# Designing a nanobody against ribosomal protein uL22

The target is large ribosomal subunit protein uL22.

Target sequence: MANGHRSQIKRERNAVKDTRPSAKLSYARVSVQKACFVLDAIRGKSLDEALAIVMYNPRYASSIIEKLLKSAAANAENNNGMDPSKLYVEECYANKGPTMKRVHPRAQGRAYRIEKRMSHITVVLNER

Starting nanobody, numbered sequentially along the chain: EVKLVESGGGLVQPGGSLRLSCAASGGIFNFKLTGWYRQTPGKQRDLVADIYFFGLAHYGDSVKGRFTISRDNTKNTVYLQMNSLKPEDTAVYYCARSIRLARRGKAEYYDYWGQGTQVTVSS

Predicted structure:
Amino acid sequence: MANGHRSQIKRERNAVKDTRPSAKLSYARVSVQKACFVLDAIRGKSLDEALAIVMYNPRYASSIIEKLLKSAAANAENNNGMDPSKLYVEECYANKGPTMKRVHPRAQGRAYRIEKRMSHITVVLNER
Amino acid sequence: EVKLVESGGGLVQPGGSLRLSCAASGGIFNFKLTGWYRQTPGKQRDLVADIYFFGLAHYGDSVKGRFTISRDNTKNTVYLQMNSLKPEDTAVYYCARSIRLARRGKAEYYDYWGQGTQVTVSS
């Protein structure tokens, strides 16, 4: 990894690469819990079914995940030559992003401030 | 009731250009695939171009480099810009759209078809 070089930005000593088409949004303005609620509904579904679920779901997380599904589908066809009608959601997950306004740990003057929870959301597609 | 309305056809000289439009009316639509097909008398419909709602476009070999399919910002209208037209491009052009991620190039998978617009390329 790298810090810019996440330690070995430069090259990971482990050269294994994941070539599956995917899309990721870092620092999404949605909690991990809210993102996972939507991701659980689409995991394993065909791309068409997953799109239907998120496009008709009024939750904010659904709109974010809709954009990720679209981006991953474009990547699948453009970079991997895959057929969008055969795609399915092979993996999807959200990791906690920072909730760290450094102010939060020391801020007692106003009882508390509004915390902005974020997540890093990834969707991975494949043909089946 | 969904209707597809094609426009922009007509008579044009070889080497000329036309822009076809396909607009949808009759409701709010989330079309996932739109295609242009063309047909001459006595032959099957041939794929000219199609485009998925996420923007990836594909073209038949005989029109690559000359034709461009695109969508407007509202995604209710799809265009086919036809440049460097040849007499062989003379046909009835049909717009087709699907609300599903249909496999490309399979006319039977489209949910809606327009009435067709004539394009004639002739001196």

The structures here are computed, so read every effect on binding as a prediction, not a measurement.

## Round 1

What does H58Y/R104K do to the starting nanobody? In CDR2, H58 lies against target E77 and hydrogen-bonds to it, while R104 in CDR3 only grazes that glutamate.

The variant scores below the starting design, which remains the baseline. No reliable binding pose emerges, and the effects of the two mutations cannot be separated.

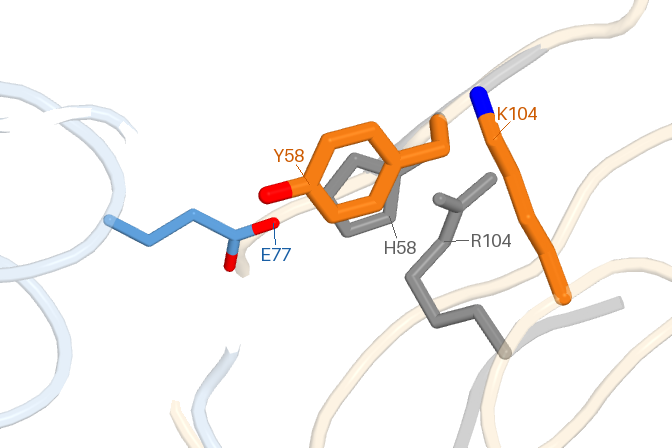
H58Y/R104K overlaid on the earlier pose near target E77, with old side chains gray, new ones orange and target residues blue. Each close-up shows one of several predicted models, with close polar atoms joined by dashes; the text counts only contacts that most of the models share.

## Round 2

How does H58W/L101Q fare? Besides the histidine at target E77, it replaces a CDR3 leucine that touches target L47 and D48 and makes a backbone hydrogen bond to D48.

Predicted affinity is lower, so the baseline stands. The nanobody's placement is uncertain. A large ring may fit poorly at 58, or polar glutamine may be a poor substitute for leucine's packing.

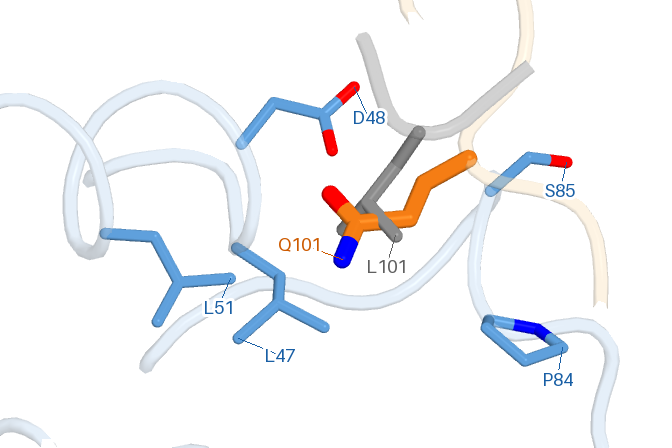
L101Q among target L47, D48, L51, P84 and S85.

## Round 3

What if H58K alone replaces the histidine bonded to target E77?

This design scores far above the baseline and takes its place. K58 has no persistent target contact, while nanobody L101 gains one with target L51. A flexible positive side chain may suit the surroundings of acidic E77 better than a ring, but the contacts do not explain so large a gain.

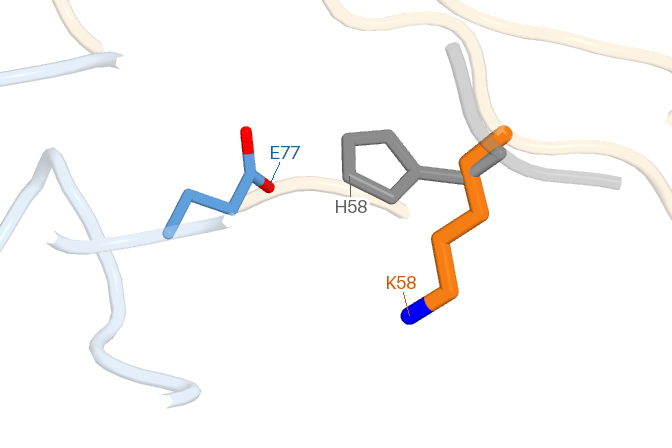
H58K near target E77.

## Round 4

What does L101F change? The leucine now rests on target L47, D48 and L51 and retains its backbone bond to D48.

Predicted affinity is about the same, and the mutation is not adopted. F101 touches target L47, D48, P84 and S85, without the backbone bond. Elsewhere, nanobody F54 and R103 gain packing while N30, K32 and Y52 lose some, so the changes may cancel.

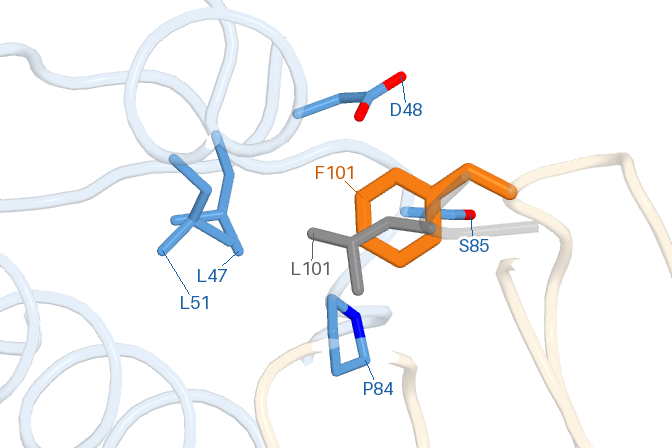
L101F among target L47, D48, L51, P84 and S85.

## Round 5

How does F54M affect the design? This CDR2 phenylalanine nestles against target K70, A73, A74 and P84.

The variant is far inferior by the score and is dropped. It has no dependable pose. Methionine is also hydrophobic, so the loss suggests that the flat, rigid shape of the ring matters.

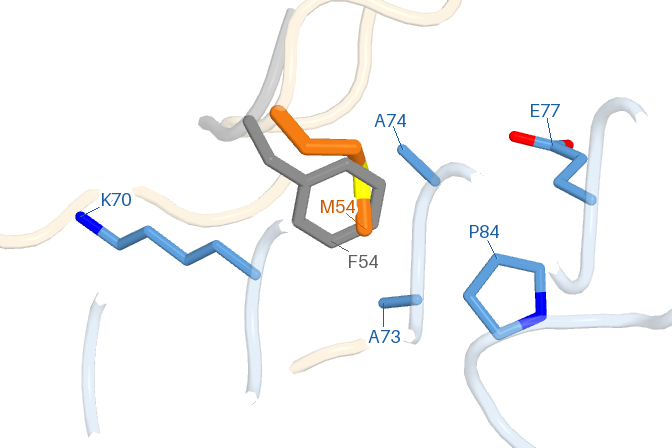
F54M beside target K70, A73, A74, E77 and P84.

## Round 6

What follows from F53W/L101F? F53 in CDR2 contacts target L51, M55 and K70, and L101 contacts target L47, D48 and L51.

Predicted affinity is higher, and both mutations join H58K in the baseline. The pose shifts: W53 hydrogen-bonds to target D48 and covers L51, A52 and M55, while F101 meets target D48, P84 and S85. Nanobody F54 gains packing with target L51 and M55, plus a backbone hydrogen bond to K70.

Since L101F alone is neutral, tryptophan probably drives the gain, perhaps in concert with F101. Its indole offers both a broad nonpolar face for the helix and an NH for the aspartate.

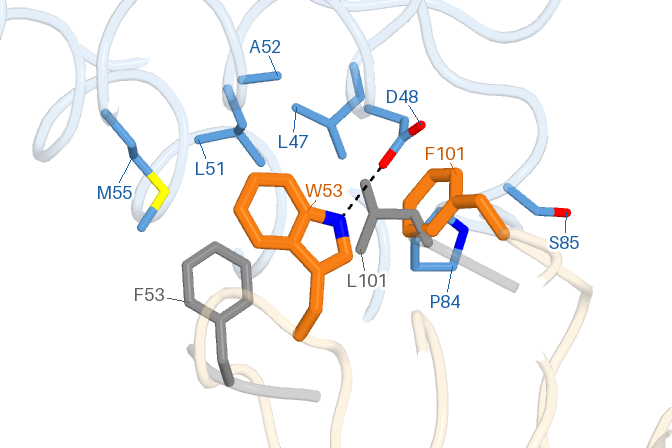
F53W/L101F with target L47, D48, L51, A52, M55, P84 and S85.

## Round 7

Where does F54Y/F101L lead? F54 sits against target L51, M55 and K70, and F101 against target D48, P84 and S85.

The pair scores far below the baseline and is discarded. Y54 trades target M55 for L47, L101 does not reach D48, and the baseline's salt bridge from nanobody K58 to target E77 disappears. A hydroxyl among leucines may be costly, as may a smaller side chain at 101 in the shifted pose.

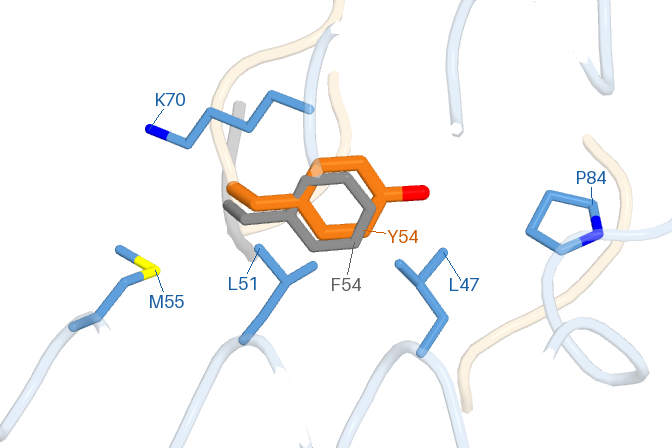
F54Y among target L47, L51, M55, K70 and P84.

## Round 8

What about F101W/A102L? F101 spans target D48, P84 and S85, while its neighbor A102 just brushes S85.

Predicted affinity is much lower, leaving the baseline in place. W101 keeps the same partners and adds a hydrogen bond to the target S85 backbone, and L102 remains peripheral. These contacts do not account for the loss, though the added bulk might cause strain.

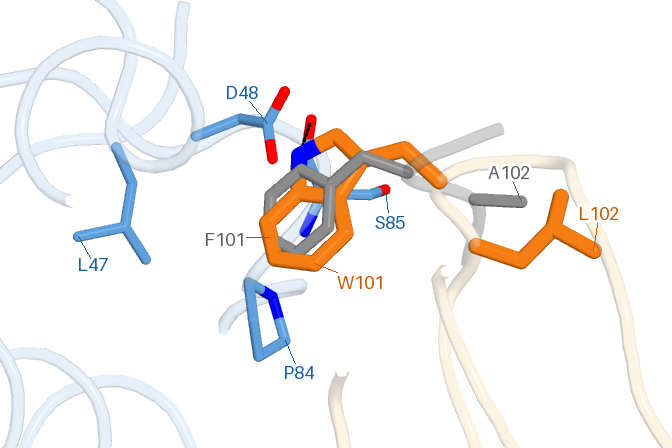
F101W/A102L near target L47, D48, P84 and S85.

## Round 9

How does W53M/R104K compare? W53 bonds to target D48 and covers L51, A52 and M55, while R104 now forms a salt bridge with target E77.

By the score it is far inferior, and neither mutation is kept. The complex cannot be modeled with confidence. Methionine lacks the indole's breadth and hydrogen-bond donor, a plausible cause, although R104K may contribute.

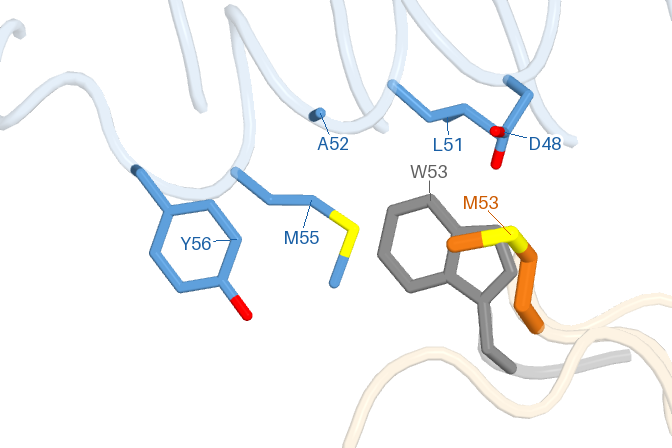
W53M beside target D48, L51, A52, M55 and Y56.

## Round 10

What happens with F54L/R103S? F54 contacts target L51, M55 and K70, and R103 in CDR3 leans on target D83.

The variant scores far below the baseline and is set aside. No trustworthy pose is found. Losing the ring at 54 would echo F54M, but this pair alone cannot show which mutation is responsible.

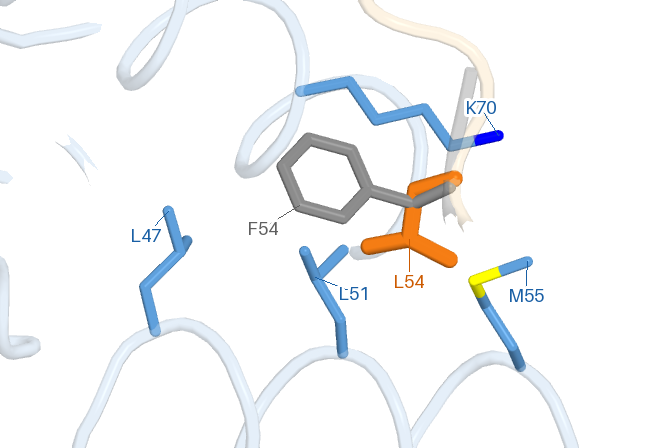
F54L overlaid on the earlier pose with target L47, L51, M55 and K70.

## Round 11

What is the effect of F101Y, which adds a hydroxyl to the ring touching target D48, P84 and S85?

Predicted affinity is far lower, so phenylalanine stays. Y101 hydrogen-bonds to target D48 but leaves P84. Nanobody Y52 and R104 gain contacts with target E77, while F54, K58 and R103 lose contacts with target M55, E77 and D83, respectively. The new hydrogen bonds apparently do not repay the disturbed packing.

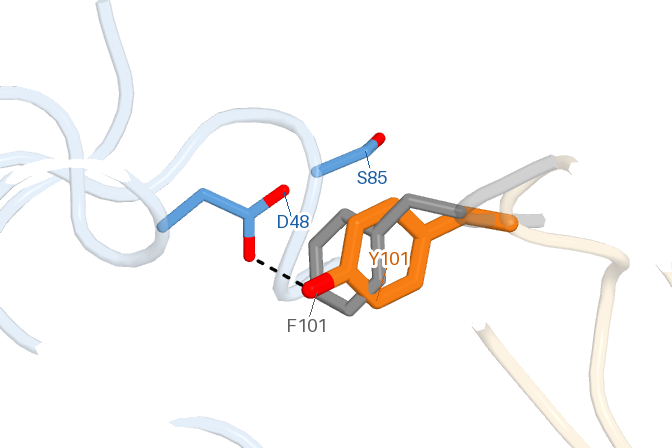
F101Y near target D48 and S85, with the old nanobody overlaid on the new pose.

## Round 12

How does the design respond to Y52Q? This CDR2 tyrosine rests on target P84.

It scores far below the baseline, which keeps Y52. Q52 hydrogen-bonds to target E77 and the pose moves, separating nanobody F101 from target P84, F54 from target M55 and K58 from target E77. Aromatic rings stack well on proline, so the tyrosine may help orient the whole interface.

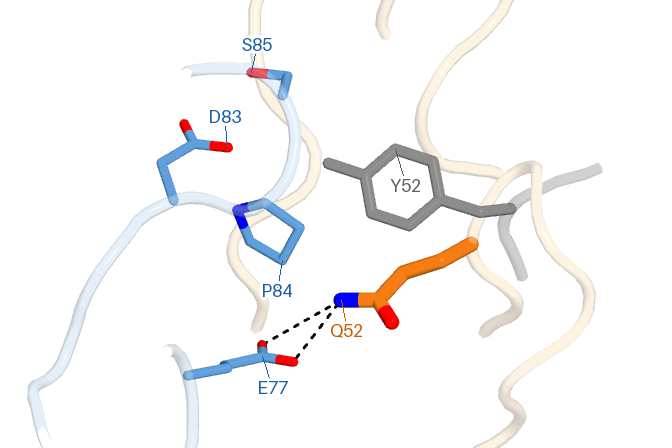
Y52Q with target E77, D83, P84 and S85.

## Round 13

What comes of K32H/F101Y? K32 in CDR1 forms a salt bridge with target D48, and F101 touches target D48, P84 and S85.

Predicted affinity is much lower, and the baseline is unchanged. The pose is unresolved. Mostly neutral histidine would probably weaken the salt bridge, but F101Y is very costly by itself, so the share due to K32H is unknown.

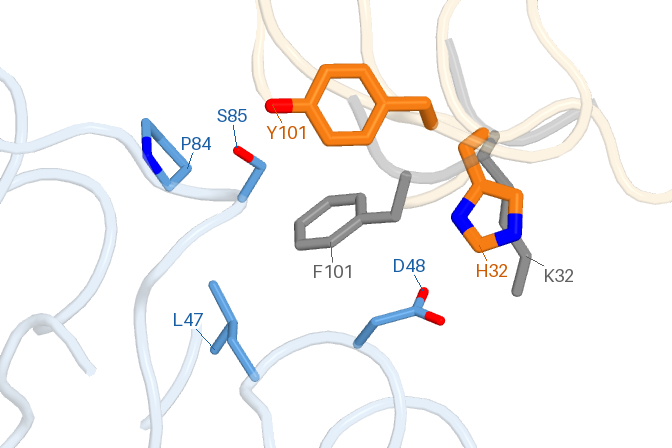
K32H/F101Y overlaid on the earlier pose near target L47, D48, P84 and S85.

## Round 14

What does R103S/Y109S do in CDR3? R103 lies against target D83, whereas Y109 has no lasting contact with the target.

The pair is superior by the score and becomes the baseline. S103 hydrogen-bonds to target D83 and S85, and S109 still has no regular partner. Nanobody F54 loses target M55 and K58 loses its bridge to target E77, so neither contact seems essential.

A small hydroxyl side chain may fit this polar spot better than arginine, though an indirect effect of Y109S remains possible. The result also makes F54L the likelier cause of the loss in round 10.

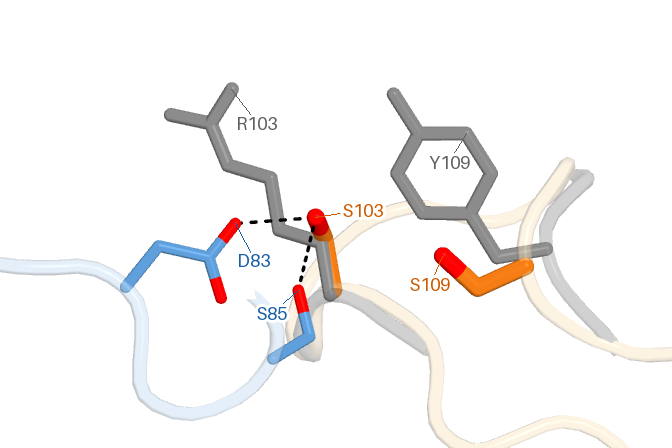
R103S/Y109S with target D83 and S85.

## Round 15

How does Y52F/S103R turn out? Y52 contacts target P84, and S103 bonds to target D83 and S85.

It scores far below the baseline and is not carried forward. No convincing pose results. Arginine probably forfeits the serine's short-range hydrogen bonds, but the missing tyrosine hydroxyl may matter too.

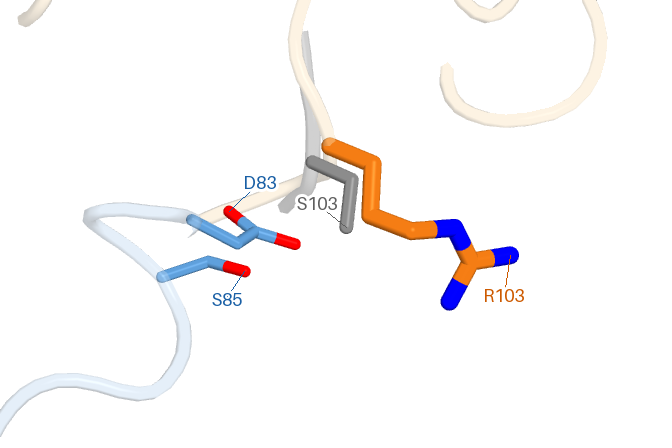
S103R overlaid on the earlier pose near target D83 and S85.

## What the predictions favor

The best design comes from round 14 and carries F53W/H58K/L101F/R103S/Y109S. Its interface is confidently modeled, and its predicted affinity is far higher than that of the starting nanobody.

Final sequence: EVKLVESGGGLVQPGGSLRLSCAASGGIFNFKLTGWYRQTPGKQRDLVADIYWFGLAKYGDSVKGRFTISRDNTKNTVYLQMNSLKPEDTAVYYCARSIRFASRGKAESYDYWGQGTQVTVSS

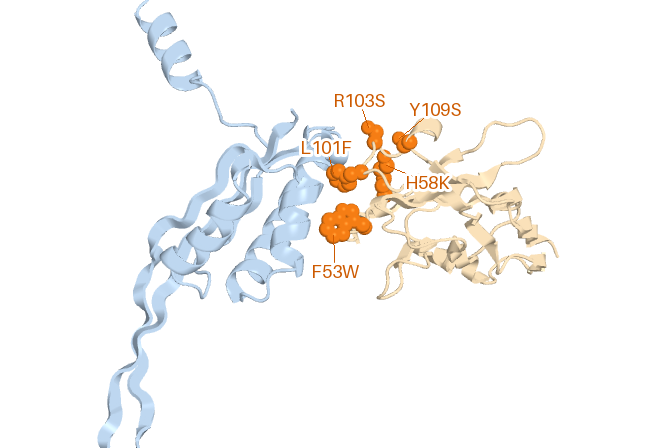
The final complex, with the target pale blue, the nanobody pale orange and the mutated side chains as orange spheres.

The predictions favor an aromatic cluster against the target's helices. Nanobody W53 covers target L51, A52 and M55, and F54 meets target L47, L51 and K70. Nanobody Y52 and F101 share target P84, while nanobody L56 adds nonpolar contact with target A74.

Polar partners for the target's acidic residues complete the site: nanobody K32 and W53 for D48, R104 for E77, and S103 for D83, although that serine's benefit is seen only alongside Y109S. Lysine is favored at nanobody position 58 even without a lasting contact.

The clearest nanobody substitutions to avoid are methionine at 54, glutamine at 52 and tyrosine at 101, each of which sharply lowers predicted affinity by itself. Tyrosine or tryptophan at 58 and extra bulk at 101 and 102 also look unfavorable, though only in paired mutations. On this surface, the models favor preserving ring packing over trading it for a new hydrogen bond.